Side-chain replacements in a nanobody against methylenetetrahydrofolate reductase

The target was methylenetetrahydrofolate reductase from Fusobacteriales, possibly a single domain of it: MKNKVEAGTDFLTSQMFFDNDIFIKFKEKAEKLDIKVPLVAGIMPVTNAKQIKRIIELSKCSVPQKLDKLLEKYGDNPESMKKAGIMYASEQIIELLAYGIKGIHIYTMNKPEIAKEIMKNIEFAR

The starting nanobody was: QVQLVESGGGLVQPGRSLRLSCAASGYSSGILLMAWYRQAPGKQRELVASIFASGKTKYADSVKGRFTISRDNGKNTVYLQMNSLKPEDTAVYYCNVYLEDYWGQGTQVTVSS

Backbone model:
């Protein structure tokens, strides 16, 4: 339970994930342990293939086949990768909202336009 | 207007300790990943340690057990506690955020008798 509670925080942040089922199982486990602090799903938009490959290596997080295919097809085209990454993150968020997850954080990389596009995409689901 | 400001380097004898700090500014939200790299003269820049917002860490084998990375998420600040320093740890140390291709001036660490 390494990501149960960081010392001094008012919320619990999961390990990085690109498969929503990982976060949903984390939420179920926290509930079984009667953890009362809010859970936050941190979403990392996959808009730069080189950067995300390094982050995946460091985190050792699993990569769904769907995301792997997007990286393979679009990773060498920065505009295509940016658009695909925005849509992937938007779909992740829409699904999490459908599961009743209320705490969602989008990790920006000082690129507010990416977050703006995602917020536009998910507006209907809020 | 992203800024990374490293500090805490210096000249120390082998076996001593140093604590490096890096403040990251210009980010509008929390930072998922912060890391320390180092570059010795004539060498490629290498990852020393990384830390995620969740607290998950990774270390280069050469520093494992001697160096400890930590962060203050409220201040977007990352630290590197370097114990049992060796001459081969001599390098310029850089912090990095999100593995971006942006590097500050770094902070020099020199370990010499």
């Amino acid at each position: 339970m390494k990501n149960k509670v960081e010392a001094g925080t008012d919320f619990l942040t999961s390990q990085m994930f690109f498969d929503n089922d990982i976060f949903i199982k984390f939420k179920e486990k926290a509930e079984k342990l009667d953890i009362k602090v809010p859970l936050v799903a941190g979403i990392m938009p996959v808009t730069n293939a080189k950067q995300i490959k390094r982050i995946i290596e460091l985190s050792k997080c699993s990569v769904p086949q769907k995301l792997d295919k997007l990286l393979e097809k679009y990773g060498d085209n920065p505009e295509s990768m940016k658009k695909a990454g925005i849509m992937y993150a938007s779909e992740q968020i829409i699904e999490l909202l459908a599961y009743g997850i209320k705490g969602i954080h989008i990790y920006t990389m000082n690129k507010p336009e990416i977050a703006k596009e995602i917020m536009k995409n998910i507006e209907f689901a809020r | 207007q992203v800024q990374l400001v490293e500090s805490g380097g210096g000249l120390v004898q082998p076996g001593r300790s140093l604590r490096l700090s890096c403040a990251a500014s210009g980010y509008s939200s929390g930072i998922l990943l912060m890391a320390w790299y180092r570059q010795a003269p004539g060498k490629q820049r290498e990852l020393v340690a990384s830390i995620f917002a969740s607290g998950k860490t990774k270390y280069a084998d050469s520093v494992k057990g001697r160096f400890t990375i930590s962060r203050d998420n409220g201040k977007n600040t990352v630290y590197l506690q370097m114990n049992s320093l060796k001459p081969e740890d001599t390098a310029v140390y850089y912090c990095n955020v999100y593995l971006e291709d942006y590097w500050g001036q770094g902070t020099q660490v020199t370990v010499s008798s």

The site had a helical side, including target Q51, R54, I55, L58 and S59, and a neighboring stretch of loop and strand, including M16, M44 and H105 through N110. Initially, the binder's CDR1 lay against that stretch, CDR2 faced the helix, and CDR3 reached both. All structures and binding effects here were computed, not observed. Numbering is sequential along each chain, not an antibody scheme, and every replacement was in the binder.

1. The first design was G30->D + Y98->N + E100->D. In CDR1, G30 had grazed target H105 and Y107. In CDR3, Y98 had rested on target M44 and M109, its backbone hydrogen-bonded to Q51, while E100 skimmed Q51 and M109. Predicted binding was improved over the start, and this became the current lead. D30 settled against target H105 and Y107, N98 kept the Q51 and M109 contacts, and binder D101 gained a salt bridge to target R54. Closer fit and charge pairing may have helped, though no single replacement could be credited.

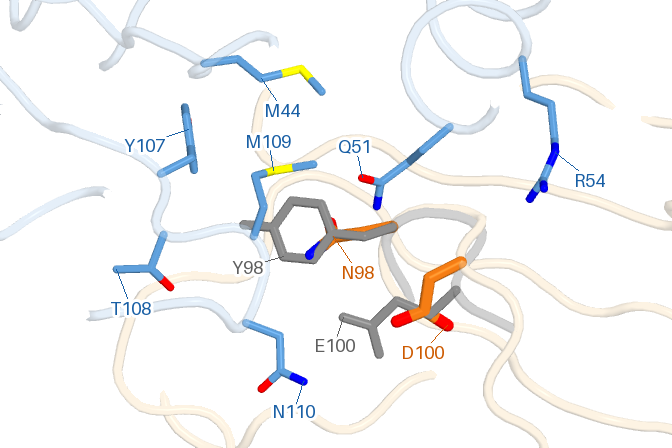
Y98->N + E100->D near target M44, Q51, R54 and M109, with old side chains gray, new ones orange and target residues blue. Only one of the repeated predictions is pictured each time, with dashes for its possible hydrogen bonds; the text goes by what most predictions agree on, which may be fewer bonds.

2. A53->L enlarged a CDR2 residue that had only brushed target Y107. The calculation disfavored it. Leucine came no more firmly against Y107, while binder L32 lost target M109 and binder L33 lost target I55. The added bulk probably disturbed its neighbors.

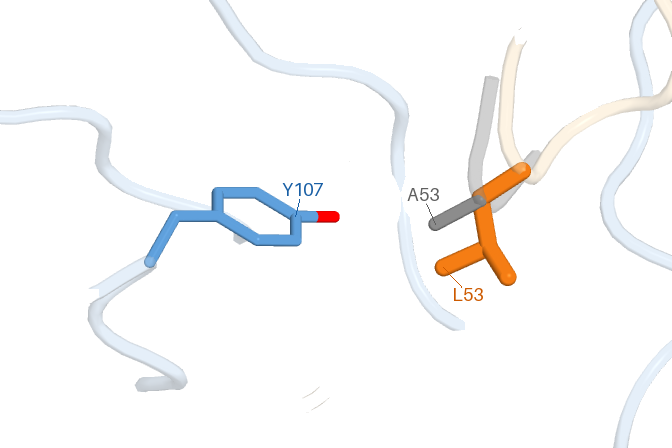
A53->L beside target Y107.

3. L99->N changed a CDR3 leucine that lay against target R54 and I55, its backbone hydrogen-bonded to R54. Predicted binding was weaker. Asparagine bonded to the backbone of target Q51, but the R54 hydrogen bond and the salt bridge from binder D101 both disappeared. The new bond apparently did not compensate for the loosened hold on R54.

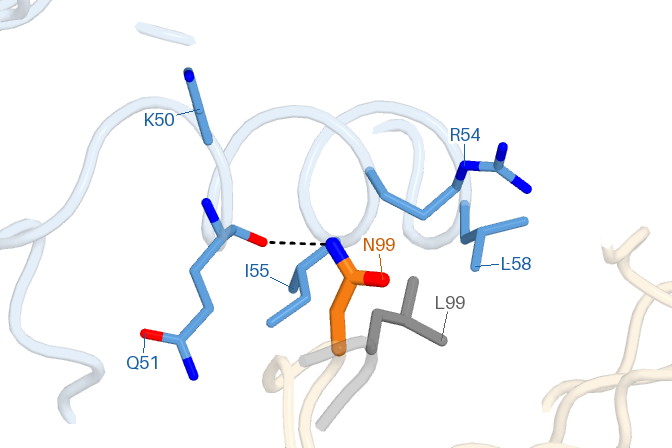
L99->N with target Q51, R54, I55 and L58.

4. D100->Q removed a CDR3 charge that had been in light contact with target Q51 and R54. This was predicted to impair binding. Glutamine hydrogen-bonded to the backbone of target M109, but binder D101 again lost its salt bridge. The short aspartate may have helped keep the loop facing R54.

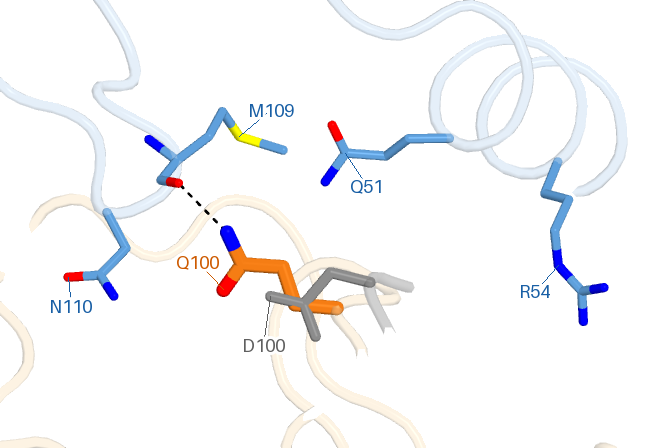
D100->Q among target Q51, R54, M109 and N110.

5. G26->L + I31->Y altered CDR1, where G26 had grazed target N110 and I31 had grazed Y107. The design was less likely to bind, by the model. L26 found no lasting partner and Y31 made only faint contacts. Binder N98 gained a hydrogen bond to target N110, but binder Y27 lost its contact there. The larger side chains seemed to add little useful surface.

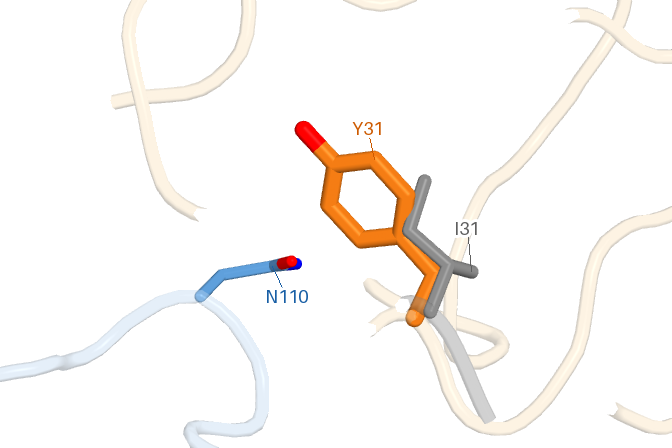
I31->Y near target N110.

6. Next came L32->I + F52->G. L32, in CDR1, had nestled against target M44, Y107 and M109, and F52, in CDR2, against L58 and S59. Predicted binding was sharply reduced, and the model could not place the binder reliably. Reshaping one hydrophobic anchor while deleting another was a plausible cause, but their shares could not be separated.

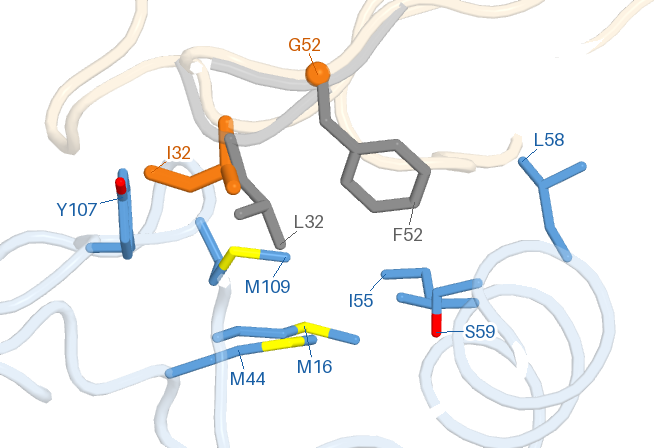
L32->I + F52->G, with the variant laid onto the earlier pose beside target M44, L58, S59, Y107 and M109.

7. L33->V + K58->N shortened a CDR1 leucine touching target I55 and a CDR2 lysine lying against target L58. The calculation favored the pair, which joined the current lead. V33 had no steady contact, but binder L32 and F52 now reached target I55, and framework L47 reached target L58. N58 hydrogen-bonded to the backbone of that same leucine. The smaller valine may have let the helix sit closer, and losing the lysine may have eased repulsion from target K60.

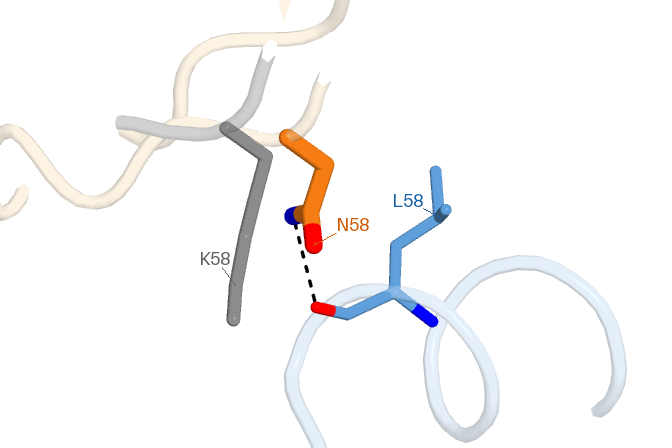
K58->N beside target L58.

8. K56->R + N98->D involved a CDR2 lysine resting on target S59 and the CDR3 asparagine touching target Q51 and M109. Predicted binding was essentially unchanged, and neither replacement was kept. R56 bonded to the backbone of target L58 and lay against S59 and K60, while D98 preserved the asparagine's contacts. Binder S54 and N73 lost contacts with target K4 and E6, respectively, so gains and losses may have canceled.

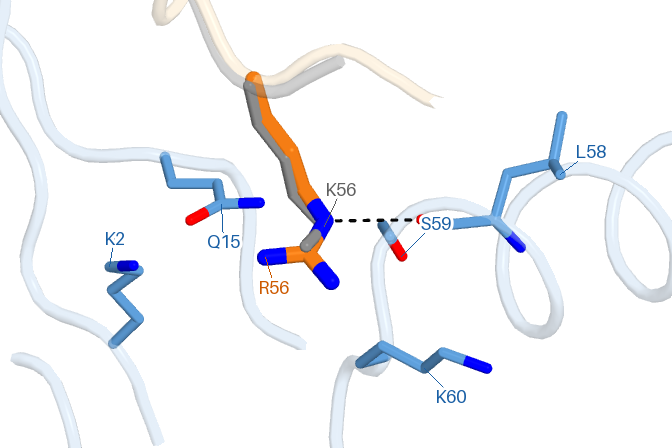
K56->R with target Q15, L58, S59 and K60.

9. L99->S trimmed the leucine that now lay along target R54, I55 and L58. Predicted binding was stronger, making this the current lead. Serine retained the backbone hydrogen bond to R54 and still touched R54 and I55. CDR2 adjusted as well: binder S50 met target L58, F52 reached target M16, and K56 bonded to the backbone of target S59, although binder N58 lost its backbone partner. A small side chain probably let the binder settle without disturbing the hold on R54.

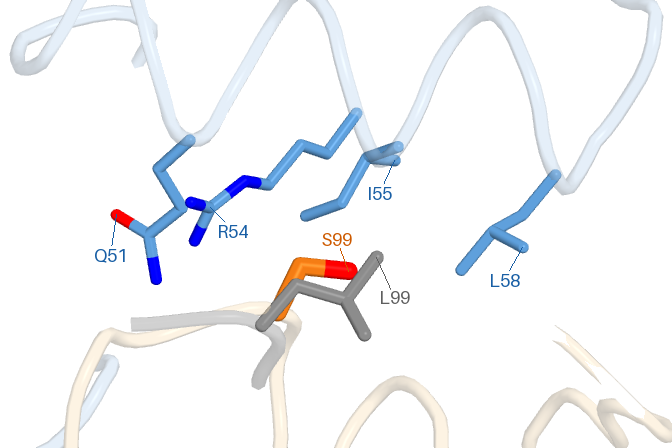
L99->S against target Q51, R54, I55 and L58.

10. S99->N lengthened that serine, which touched target R54 and I55 and bonded to R54 through its backbone. The design was much less likely to bind, by the model. Asparagine still touched both residues, but the hydrogen bond and the binder D101 salt bridge were lost, as in design 3. Polarity alone was evidently not enough, and asparagine seemed to fit this spot poorly.

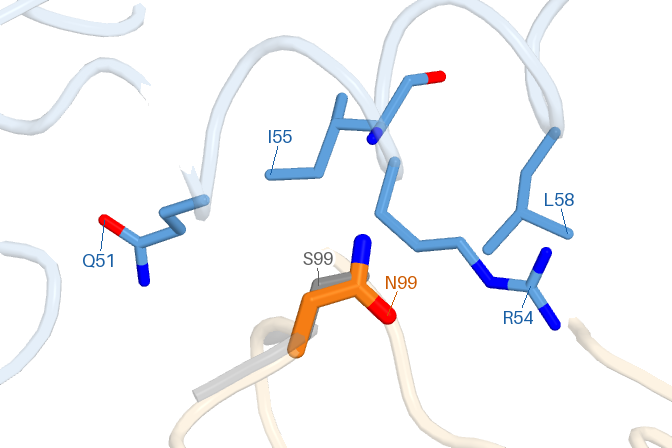
S99->N against target Q51, R54, I55 and L58.

11. S28->T + L32->F changed two CDR1 residues. S28 had hydrogen-bonded to target T108, and L32 had fitted among target M16, M44, I55, Y107 and M109. The calculation strongly disfavored the pair. T28 bonded to target N110 instead, and F32 no longer reached M109. Binder D30 lost target H105, and binder F52 lost target M16 and I55. Either replacement could have pulled the interface out of register.

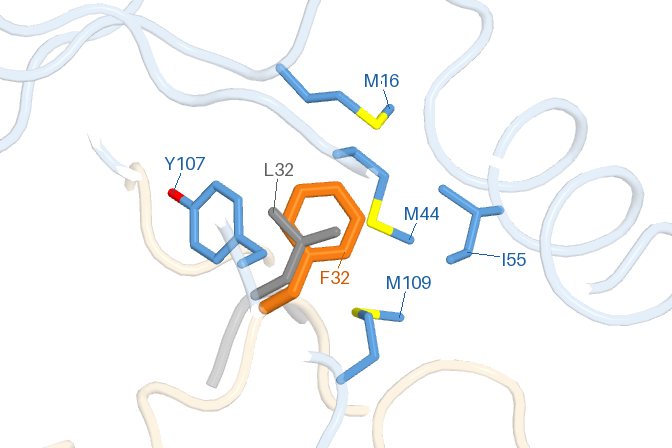
L32->F among target M16, M44, I55, Y107 and M109.

12. A53->D put a charge where alanine had skimmed target K4 and Y107. Predicted binding stayed about the same, so the current lead stood. Aspartate lay against Y107 and hydrogen-bonded to it. The cost of stripping water from a carboxylate may have offset that bond.

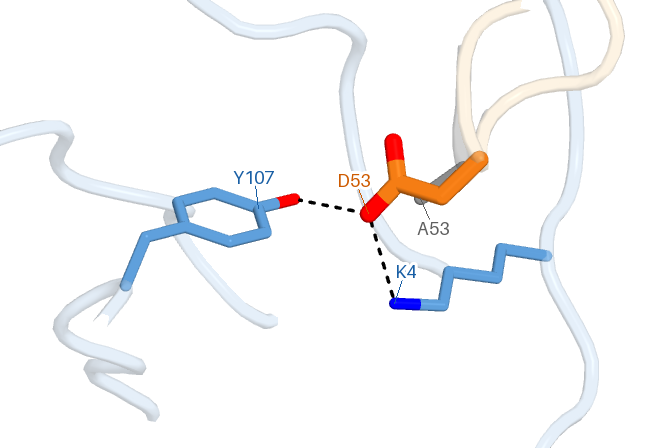
A53->D near target K4 and Y107.

13. The next design was S50->I + N58->R + S99->E. In CDR2, S50 had touched target L58, and N58 had grazed target L58 and K60. S99 had sat against target R54 and I55. Predicted binding was reduced. I50 kept its contact, R58 bonded to the backbone of target L58, and E99 formed a salt bridge with R54. However, binder L32 and F52 both lost target I55, and F52 also lost M16. The larger residues may together have propped the hydrophobic surfaces apart.

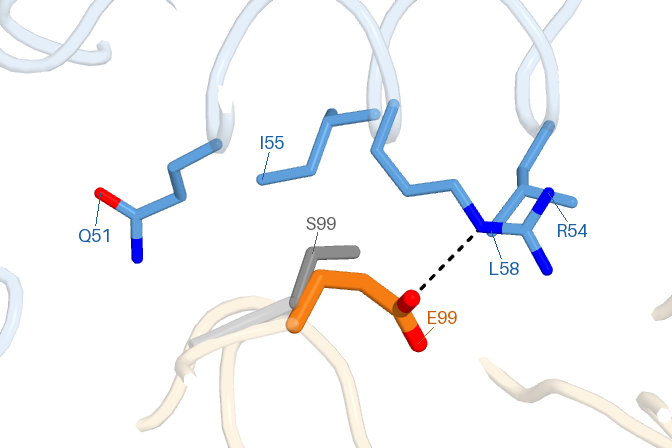
S99->E with target Q51, R54, I55 and L58.

14. S50->V + F52->Q + K56->S reworked CDR2. S50 had touched target L58, F52 had spanned target M16, I55, L58 and S59, and K56 had contacted target Q15 and the S59 backbone. The combination was predicted to impair binding. V50 stayed against L58, Q52 bonded to the M16 backbone, and S56 bonded to Q15. Glutamine did not reproduce the ring's contacts with the helix, a likely cost, though it was not tested alone.

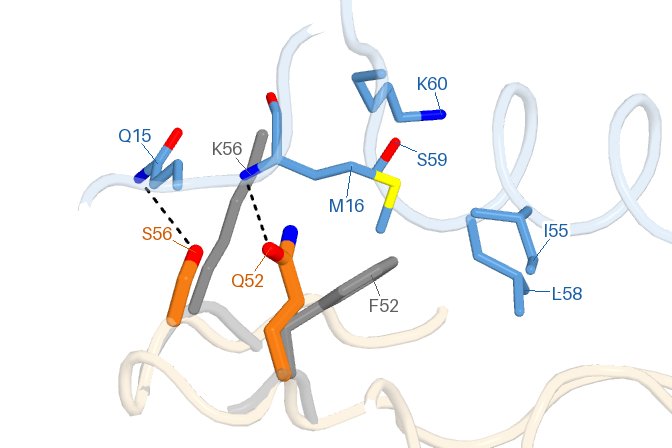
F52->Q + K56->S with target Q15, M16, I55, L58 and S59.

15. Y27->G + V33->L + F52->I changed the tyrosine brushing target N110, the valine brushing target I55 and L58, and the phenylalanine spanning target M16 and the helix. Predicted binding was far weaker. G27 remained marginal and L33 reached I55, but I52 retained only S59, and binder L32 lost target I55 and M109. Isoleucine probably lacked the ring's reach, although the other replacements may have contributed.

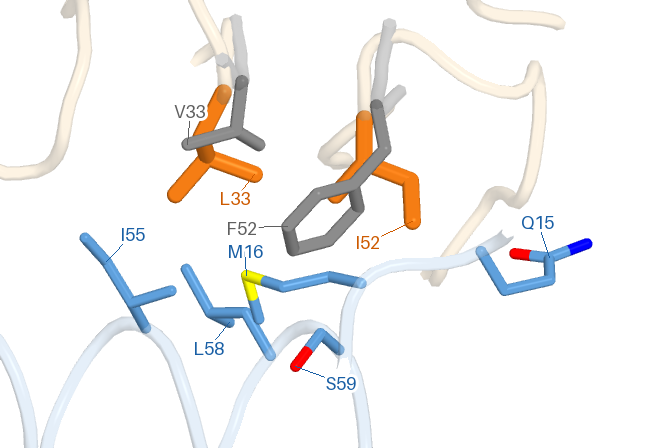
F52->I + V33->L with target M16, I55, L58 and S59.

16. Y27->K exchanged only the CDR1 tyrosine in faint contact with target N110. The calculation disfavored this design. Lysine made no persistent contact, while framework V2 came against N110. The contacts did not explain the loss; the tyrosine may have supported the loop's shape.

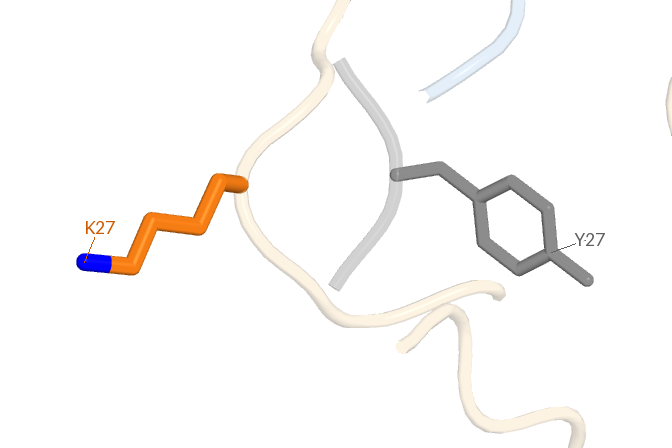
Y27->K, with the old binder laid onto the new pose and no target residue close enough to be drawn.

17. V33->P + S99->A changed the valine grazing target I55 and L58 and the serine against target R54 and I55. Predicted binding was greatly reduced. P33 touched I55 and A99 kept the serine's contacts, but the pose shifted. The binder gained contacts around target L58, while its D30 left target H105 and Y107 and its L32 left target M16. Proline may have distorted CDR1, though an effect of losing the serine hydroxyl could not be excluded.

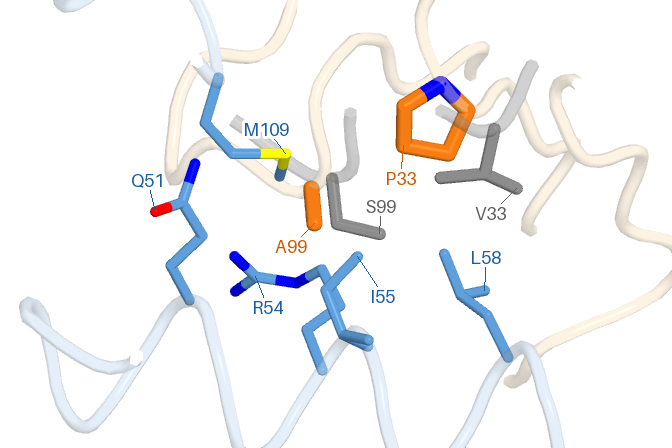
S99->A + V33->P with target Q51, R54, I55, L58 and M109.

18. L32->F, now on its own, replaced the leucine among target M16, M44, I55, Y107 and M109. The design was less likely to bind, by the model. F32 missed M109, binder F52 lost target M16 and I55, and binder S50 lost target L58. The ring appeared too bulky to share this surface with CDR2. The steeper decline in design 11 suggested that S28->T had added a cost there.

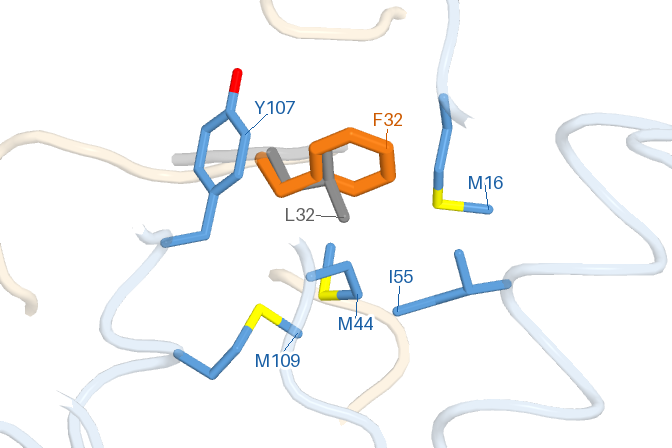
L32->F alone among target M16, M44, I55, Y107 and M109.

The best design overall was design 9, carrying G30->D + L33->V + K58->N + Y98->N + L99->S + E100->D. Its modelled interface was confident, and its predicted binding was much stronger than that of the start.

Its sequence was: QVQLVESGGGLVQPGRSLRLSCAASGYSSDILVMAWYRQAPGKQRELVASIFASGKTNYADSVKGRFTISRDNGKNTVYLQMNSLKPEDTAVYYCNVNSDDYWGQGTQVTVSS

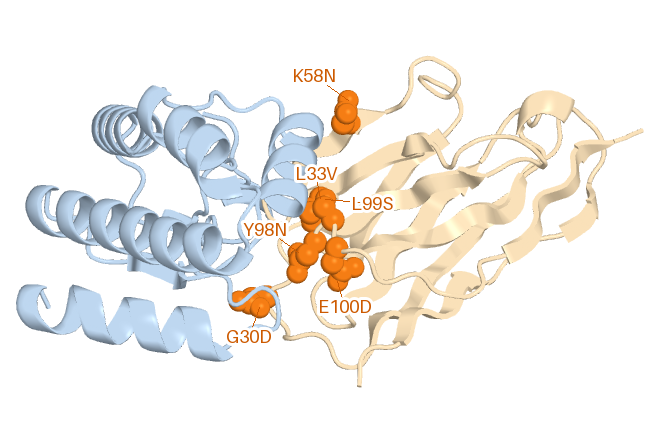
The whole final complex, with the target pale blue, the binder pale orange and side chains differing from the start as orange spheres.

What the predictions favored against this target was a closely fitted hydrophobic center. Leucine at binder position 32 covered target M16, M44, I55, Y107 and M109, and phenylalanine at 52 bridged target M16 and the helix. Compact neighbors, V33 and S50, appeared to leave them room.

Around that center, the predictions favored mostly short polar side chains. Binder S28 and D30 hydrogen-bonded around target H105 and T108, and binder K56 reached the target S59 backbone. In CDR3, N98 and S99 offered backbone hydrogen bonds to target Q51 and R54, while D101, with D100 beside it, paired with target K50 and R54.

The calculation disfavored phenylalanine at binder position 32, leucine at 53, asparagine at 99, glutamine at 100 and lysine at 27, as well as every combination that removed F52 and the one that put proline at 33. New hydrogen bonds or salt bridges did not improve predicted binding when they came at the expense of the hydrophobic center or the hold on target R54.